# A minibinder interface on a Bacteroidota monooxygenase-family protein

A lone histidine stands among the largely nonpolar residues of this binding site, on a helix close to a β-strand. The target is an antibiotic biosynthesis monooxygenase family protein from Bacteroidota, possibly just one domain of it, and the binder is a 71-residue miniprotein. All structures and binding outcomes here come from prediction, and none has been measured.

Target sequence: MILELAILQVLPGKEKAFETDFEIAGQYISSVKGYIRHSLRRCLEQPGKYILLVDWETLEDHTVGFRQSEPYQH

Starting design: DNLMKYIITAYLDPDEETGNFRALIGVVKDPDNPLAAFYPPSDDYDLDTSDLDEAIEIIEEIAEELLEELQ

In the starting model, the binder's first strand runs antiparallel to the target's, making backbone hydrogen bonds along the stretch from target Leu3 to Gln9. From that strand, binder Tyr11 hydrogen bonds to the histidine, His62, and to target Glu4. The binder's N-terminal loop lies near target Phe18, its first helix meets the target's helices, and its second helix rests against the target strand.

Each trial makes one mutation in the binder and compares it with the working design, meaning the best design up to that point.

## The paired strand, N-terminal loop and first helix

Trial 1 is I8N. Binder Ile8, midway along the paired strand, makes a backbone hydrogen bond to target Ile7 and also lies against its side chain. Predicted affinity with I8N is compromised. Asn8 keeps the backbone bond but loses the side-chain contact, and the binder shifts, losing touch with target Ile2, Asp21 and Tyr28 at other positions. Nonpolar contact across the strands probably helps hold the pose, and a small amide is a poor substitute.

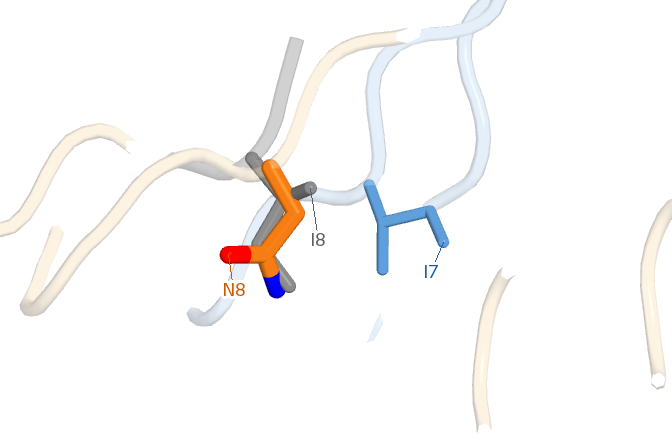
Close-up of I8N with target Ile7, showing the old side chain in gray, the new one in orange and the target in blue. The close-ups each come from a single predicted structure, whose polar contacts are dashed; a bond that most other predictions lack is treated as absent in the text.

Trial 2 is L3F. In the N-terminal loop, binder Leu3 forms a backbone hydrogen bond with target Leu11 and nestles among Lys14, Ala17, Phe18 and Asp21. The L3F change decreases the binder's predicted affinity for the target. Phe3 reaches the same residues, while a distant hydrogen bond from binder Tyr39 to target Glu70 disappears. The local contacts offer no clear explanation, though a rigid ring may fit this spot less comfortably.

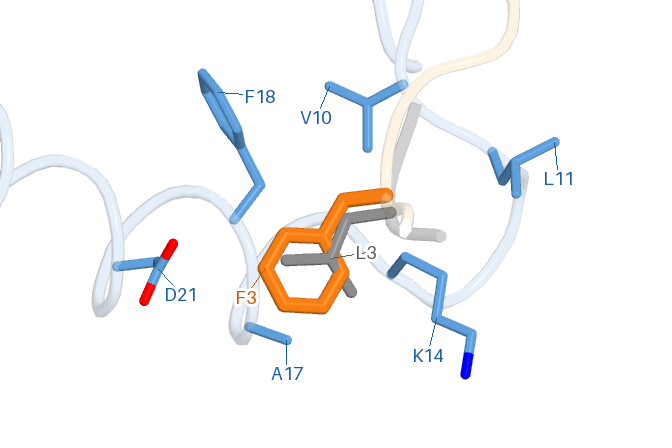
Close-up of L3F with target Val10, Leu11, Lys14, Ala17, Phe18 and Asp21.

Trial 3 is L35M, in the first helix, where binder Leu35 touches target Ala25 and Tyr28. In this mutant, modelled target binding is preserved. Met35 stays on Ala25 and exchanges Tyr28 for Phe66, so the flexible chain seems to trade one aromatic neighbour for another at little cost. The Tyr39 bond to Glu70 is lost here too, which suggests that it matters little. Leucine stays in the working design.

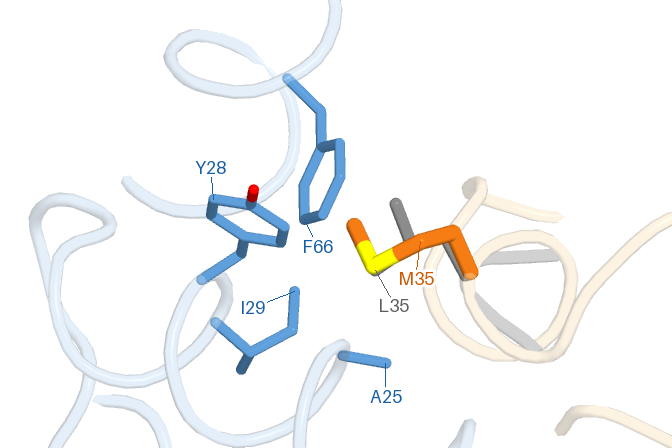
Close-up of L35M with target Ala25, Tyr28, Ile29 and Phe66.

Trial 4, L3W, returns to the binder leucine that sits among target Lys14, Ala17, Phe18 and Asp21. Judged against the working design, L3W confers diminished binding in the prediction. Trp3 keeps the backbone bond to Leu11 and adds a hydrogen bond to Asp21, but it leaves Ala17, and the Tyr39 bond is again absent. Both aromatic replacements fare worse, so bulk is a likely problem that the extra hydrogen bond does not offset.

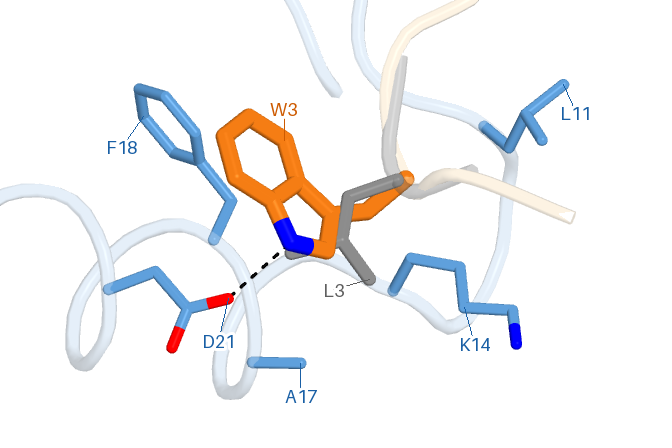
Close-up of L3W with target Leu11, Lys14, Ala17, Phe18 and Asp21.

Trial 5, L3E, puts an acid in place of the same leucine, whose neighbours include both target Lys14 and Asp21. For the L3E variant, predicted binding persists essentially unchanged. Glu3 retains the backbone bond and the contacts with Ala17, Phe18 and Asp21, but loses Lys14 and brings its charge close to the like charge of Asp21. Nearby, binder Pro34 gains target Phe18 and binder Met4 loses target Leu8. The position appears more sensitive to bulk than to polarity. The mutation is not kept.

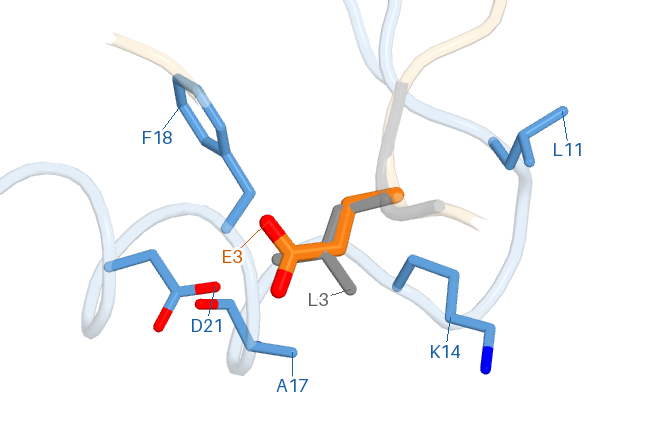
Close-up of L3E with target Leu11, Lys14, Ala17, Phe18 and Asp21.

## The N-terminus and the strand beside target Leu3 and Leu5

Trial 6 is T9N. Binder Thr9 lies in the paired strand but only grazes target Leu5 and Ala6. Predicted affinity with T9N is unaltered. Asn9 is similarly remote, adding just a faint contact with Glu4. Elsewhere, binder Phe38 loses its backbone hydrogen bond to His62, and Tyr39 parts from Phe66 and Glu70. With so little direct contact, one small polar residue seems as good as another, and threonine remains.

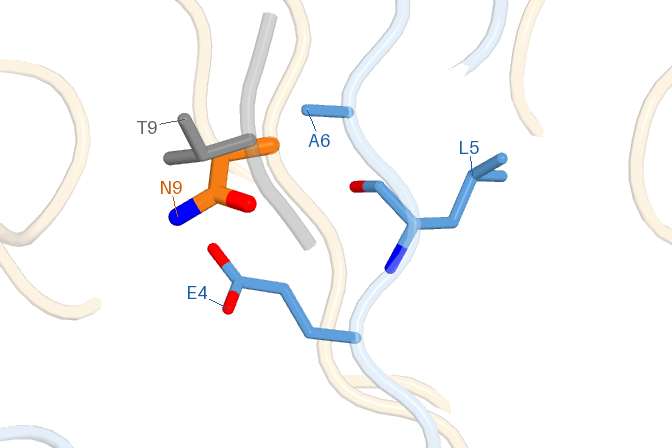
Close-up of T9N with target Glu4, Leu5 and Ala6.

Trial 7 is D1S, at the binder's first residue, where Asp1 has no consistent contact with the target. The D1S change increases the binder's predicted affinity. Ser1 makes no lasting contact either, and the hydrogen bonds from Phe38 to His62 and from Tyr39 to Glu70 drop out, so the contacts do not explain the gain. Removing a negative charge may suit a loop that passes near target Asp21, but that is conjecture. D1S joins the working design and is present in the trials that follow.

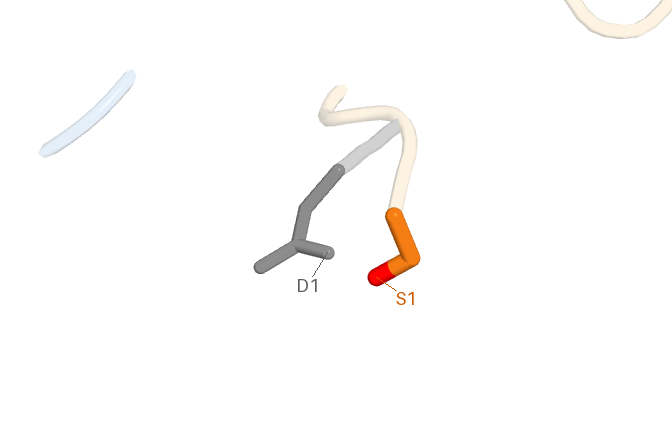
Close-up of D1S, with no target residue near enough to be drawn.

Trial 8 is M4I. Binder Met4 extends from the N-terminal loop to target Leu8, Val10 and Phe18. The mutant's computed target binding is preserved. The shorter, branched Ile4 reaches only Phe18, which binder Leu3 now leaves, while binder Lys5 settles against target Gln9 and Leu11. The loop may be rearranging enough to make up for the lost reach. Methionine is retained.

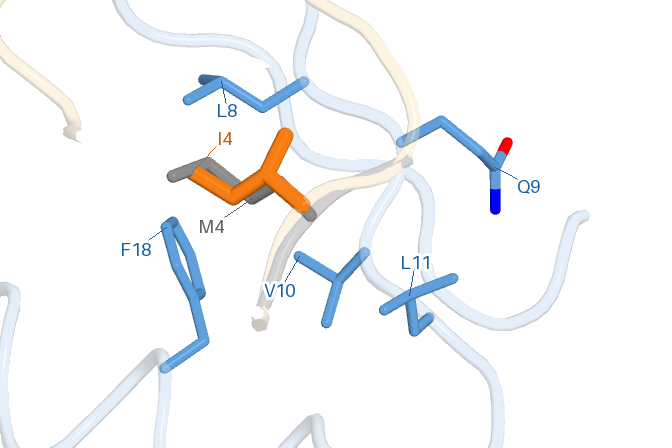
Close-up of M4I with target Leu8, Gln9, Val10, Leu11 and Phe18.

Trial 9 is L12N, toward the far end of the paired strand, where binder Leu12 makes a backbone hydrogen bond with target Leu3. Against the working design, L12N confers greatly diminished predicted binding. Asn12 keeps that bond and adds another to the Leu3 backbone. However, binder Tyr11 loses its hydrogen bond to Glu4, Asp13 leaves target Ile2, and Phe38 leaves target Ile29. A new salt bridge from binder Asp53 to target Arg41 and a contact from binder Ile56 to target Ile51 do not compensate. A polar group beside target Leu3 and Leu5 probably unsettles this end of the pairing.

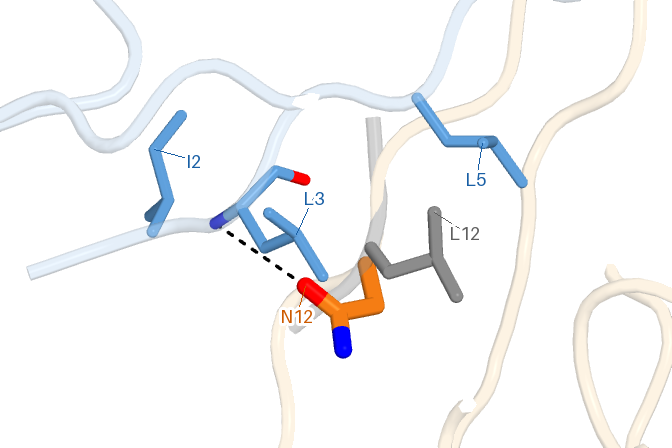
Close-up of L12N with target Ile2, Leu3 and Leu5.

Trial 10 is L3T. In the current working design, binder Leu3 bonds to the backbone of target Leu11 and touches Lys14, Ala17 and Phe18. For the L3T variant, binding is expected to stay about the same. Thr3 keeps all of these interactions, and binder Pro34 gains contact with target Asp21, Phe22 and Ala25. This fits a position that accepts small or flexible side chains more readily than aromatic rings. Leucine stays.

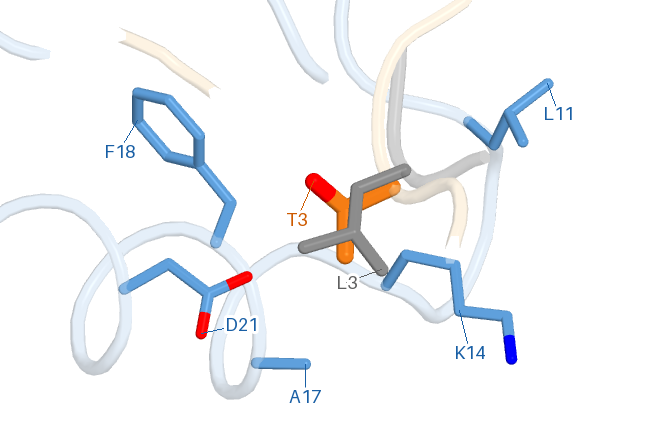
Close-up of L3T with target Leu11, Lys14, Ala17, Phe18 and Asp21.

Trial 11, L12M, again replaces the binder leucine whose backbone pairs with target Leu3. Predicted affinity with L12M is essentially unaltered. Met12 holds the backbone bond and lays its side chain against target Leu3 and Leu5. The added contact brings no clear benefit and is not carried forward, but the contrast with asparagine suggests that nonpolar character is what counts here.

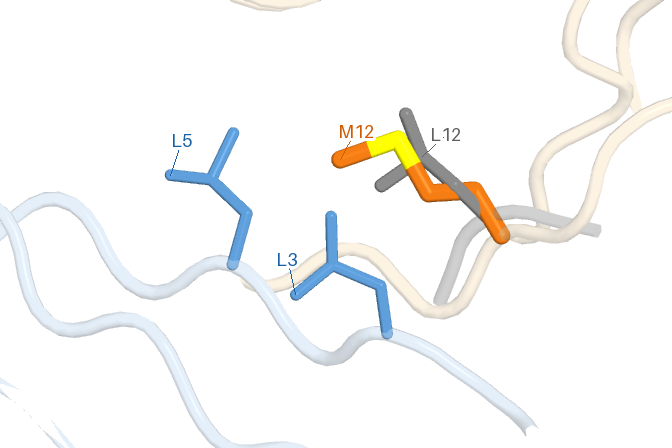
Close-up of L12M with target Leu3 and Leu5.

## The strand ends, second helix and adjoining loop

Trial 12 is K5F. Binder Lys5 begins the paired strand with a backbone hydrogen bond to target Gln9. The K5F change lowers the binder's predicted affinity for the target. Phe5 keeps the bond and spreads over Gln9, Leu11 and Pro12, so lost contact is not the cause. The position may be exposed enough to suit a flexible, charged side chain better than a hydrophobic ring.

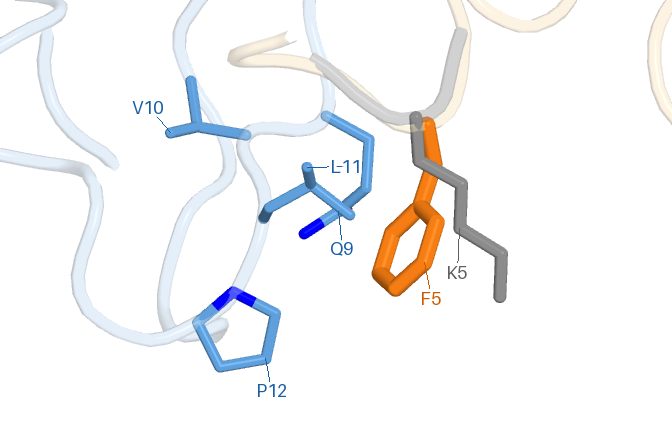
Close-up of K5F with target Gln9, Val10, Leu11 and Pro12.

Trial 13 is E60N, in the second helix. Binder Glu60 lies against target Ile7 and forms a salt bridge with Lys49. In this mutant, modelled target binding is diminished. Asn60, shorter and neutral, only brushes those residues. The lost charge pair is a likely cause, although this substitution cannot separate charge from reach.

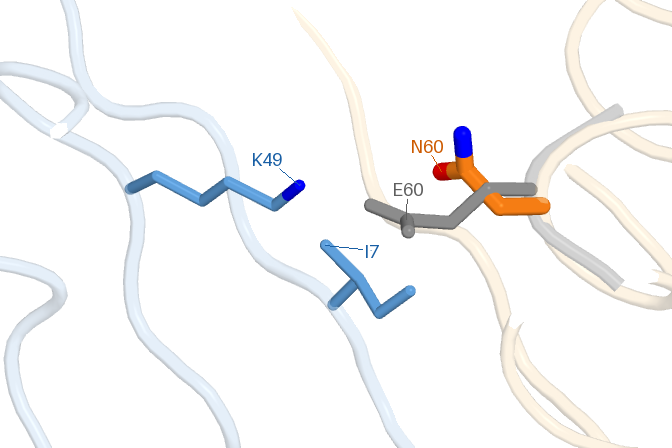
Close-up of E60N with target Ile7 and Lys49.

Trial 14 is Y6W. Binder Tyr6 meets target Gln9 through both a backbone hydrogen bond and side-chain contact. Compared with the working design, Y6W is predicted to weaken binding. Trp6 keeps both interactions and also reaches target Ile7, and binder Lys5 gains contact with Gln9. Farther along, Tyr11 loses its hydrogen bond to Glu4. The larger ring may nudge the strand away from its best alignment.

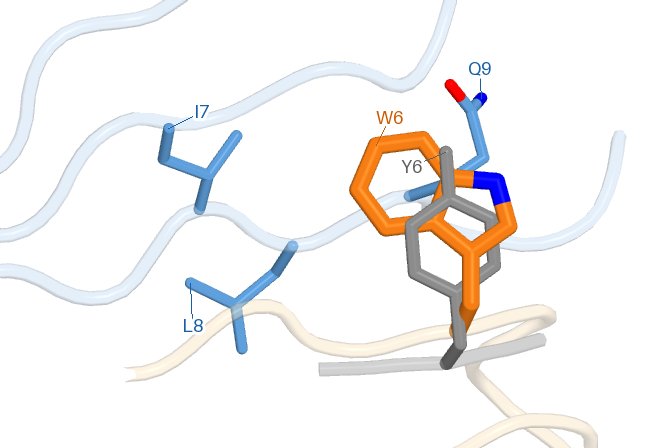
Close-up of Y6W with target Ile7, Leu8 and Gln9.

Trial 15, L12R, places a positive charge where binder Leu12 pairs with the backbone of target Leu3. For the L12R variant, predicted binding deteriorates sharply. The backbone bond survives and binder Phe21 gains contact with target Leu3, but Tyr11 loses Glu4 entirely and Asp13 leaves Ile2. The damage resembles that seen with asparagine, supporting the inference that this position needs a nonpolar side chain to keep its neighbours seated.

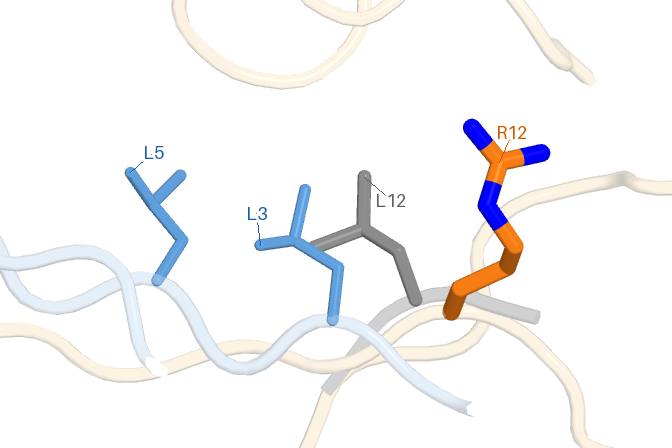
Close-up of L12R with target Leu3 and Leu5.

Trial 16 is I56A. Binder Ile56, in the second helix, rests on target Leu5. Predicted affinity with I56A is about the same. Ala56 scarcely reaches Leu5, and binder Ile59 also loses touch with it. Meanwhile, binder Lys5, Thr9 and Pro34 gain contact with target Gln9, Glu4 and Asp21, respectively. Either the Leu5 contact contributes little or these adjustments offset its loss. Isoleucine is retained.

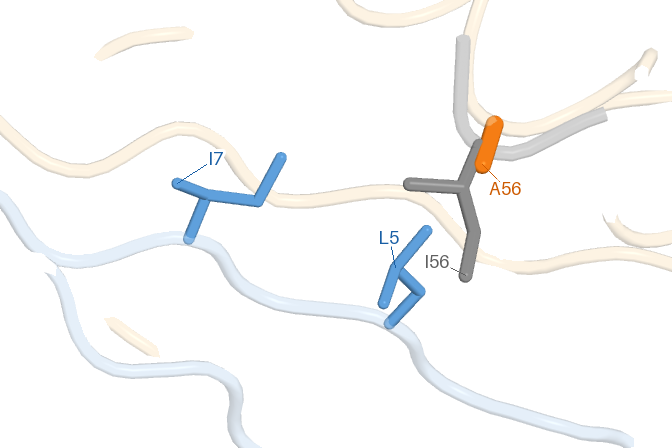
Close-up of I56A with target Leu5 and Ile7.

Trial 17 is N2P, in the N-terminal loop, where binder Asn2 makes only glancing contact with target Leu11. The N2P change raises the binder's predicted affinity. Pro2 itself just skims Leu11 and Lys14, while binder Lys5, Thr9 and Pro34 gain contact with target Gln9, Glu4 and Asp21. The same gains accompany I56A without benefit, so they are unlikely to be the whole explanation. Proline restricts the backbone and may help hold the loop in its bound shape. N2P joins the working design.

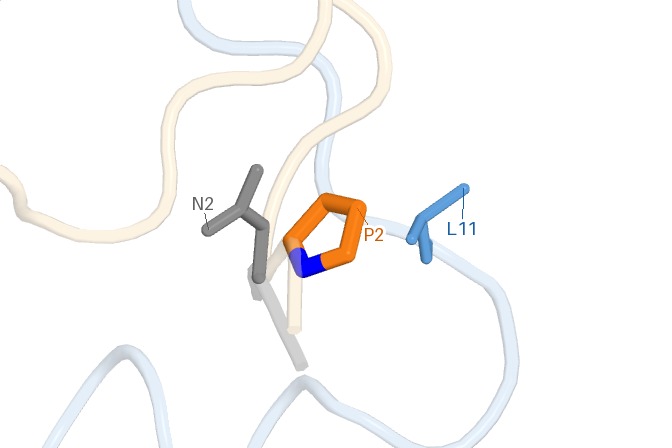
Close-up of N2P with target Leu11.

## The whole interface

The best design overall carries D1S and N2P. Its predicted binding is far better than that of the starting design, and its interface is modelled with confidence.

Final design: SPLMKYIITAYLDPDEETGNFRALIGVVKDPDNPLAAFYPPSDDYDLDTSDLDEAIEIIEEIAEELLEELQ

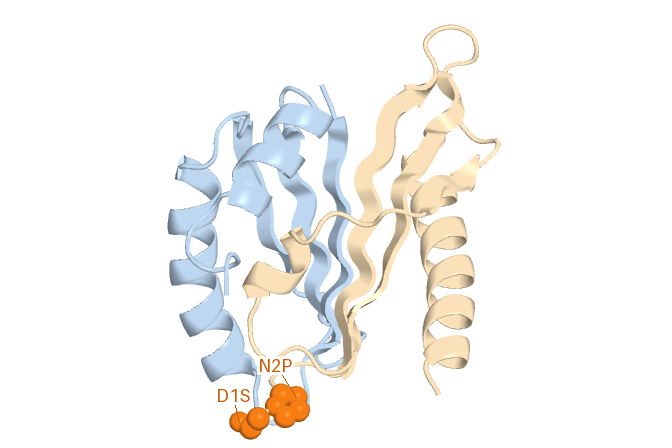
The final complex, with the target in pale blue, the binder in pale orange and the side chains that differ from the start as orange spheres.

The predictions favor a binder that pairs its backbone with the target from Leu3 to Leu11 and supports that pairing with nonpolar side chains. Binder position 8 does better with isoleucine than asparagine against target Ile7. Position 12 is the most sensitive of those tried, accepting leucine or methionine but neither asparagine nor arginine. Glutamate is favored at position 60, within reach of target Lys49.

Binder Tyr11, bonded to target Glu4 and His62, and binder Phe38, set among target Ile29, Leu52 and Phe66, also look central, although neither is mutated directly. Positions 3, 4, 9, 35 and 56 tolerate at least some substitution. At the N-terminus, the models favor serine followed by proline, even though these residues hardly meet the target.

The changes to avoid are polar side chains at positions 8 and 12, loss of the long acidic side chain at 60, aromatic rings at 3 and 5, and tryptophan at 6. On this target, added contacts alone are a poor guide to predicted binding.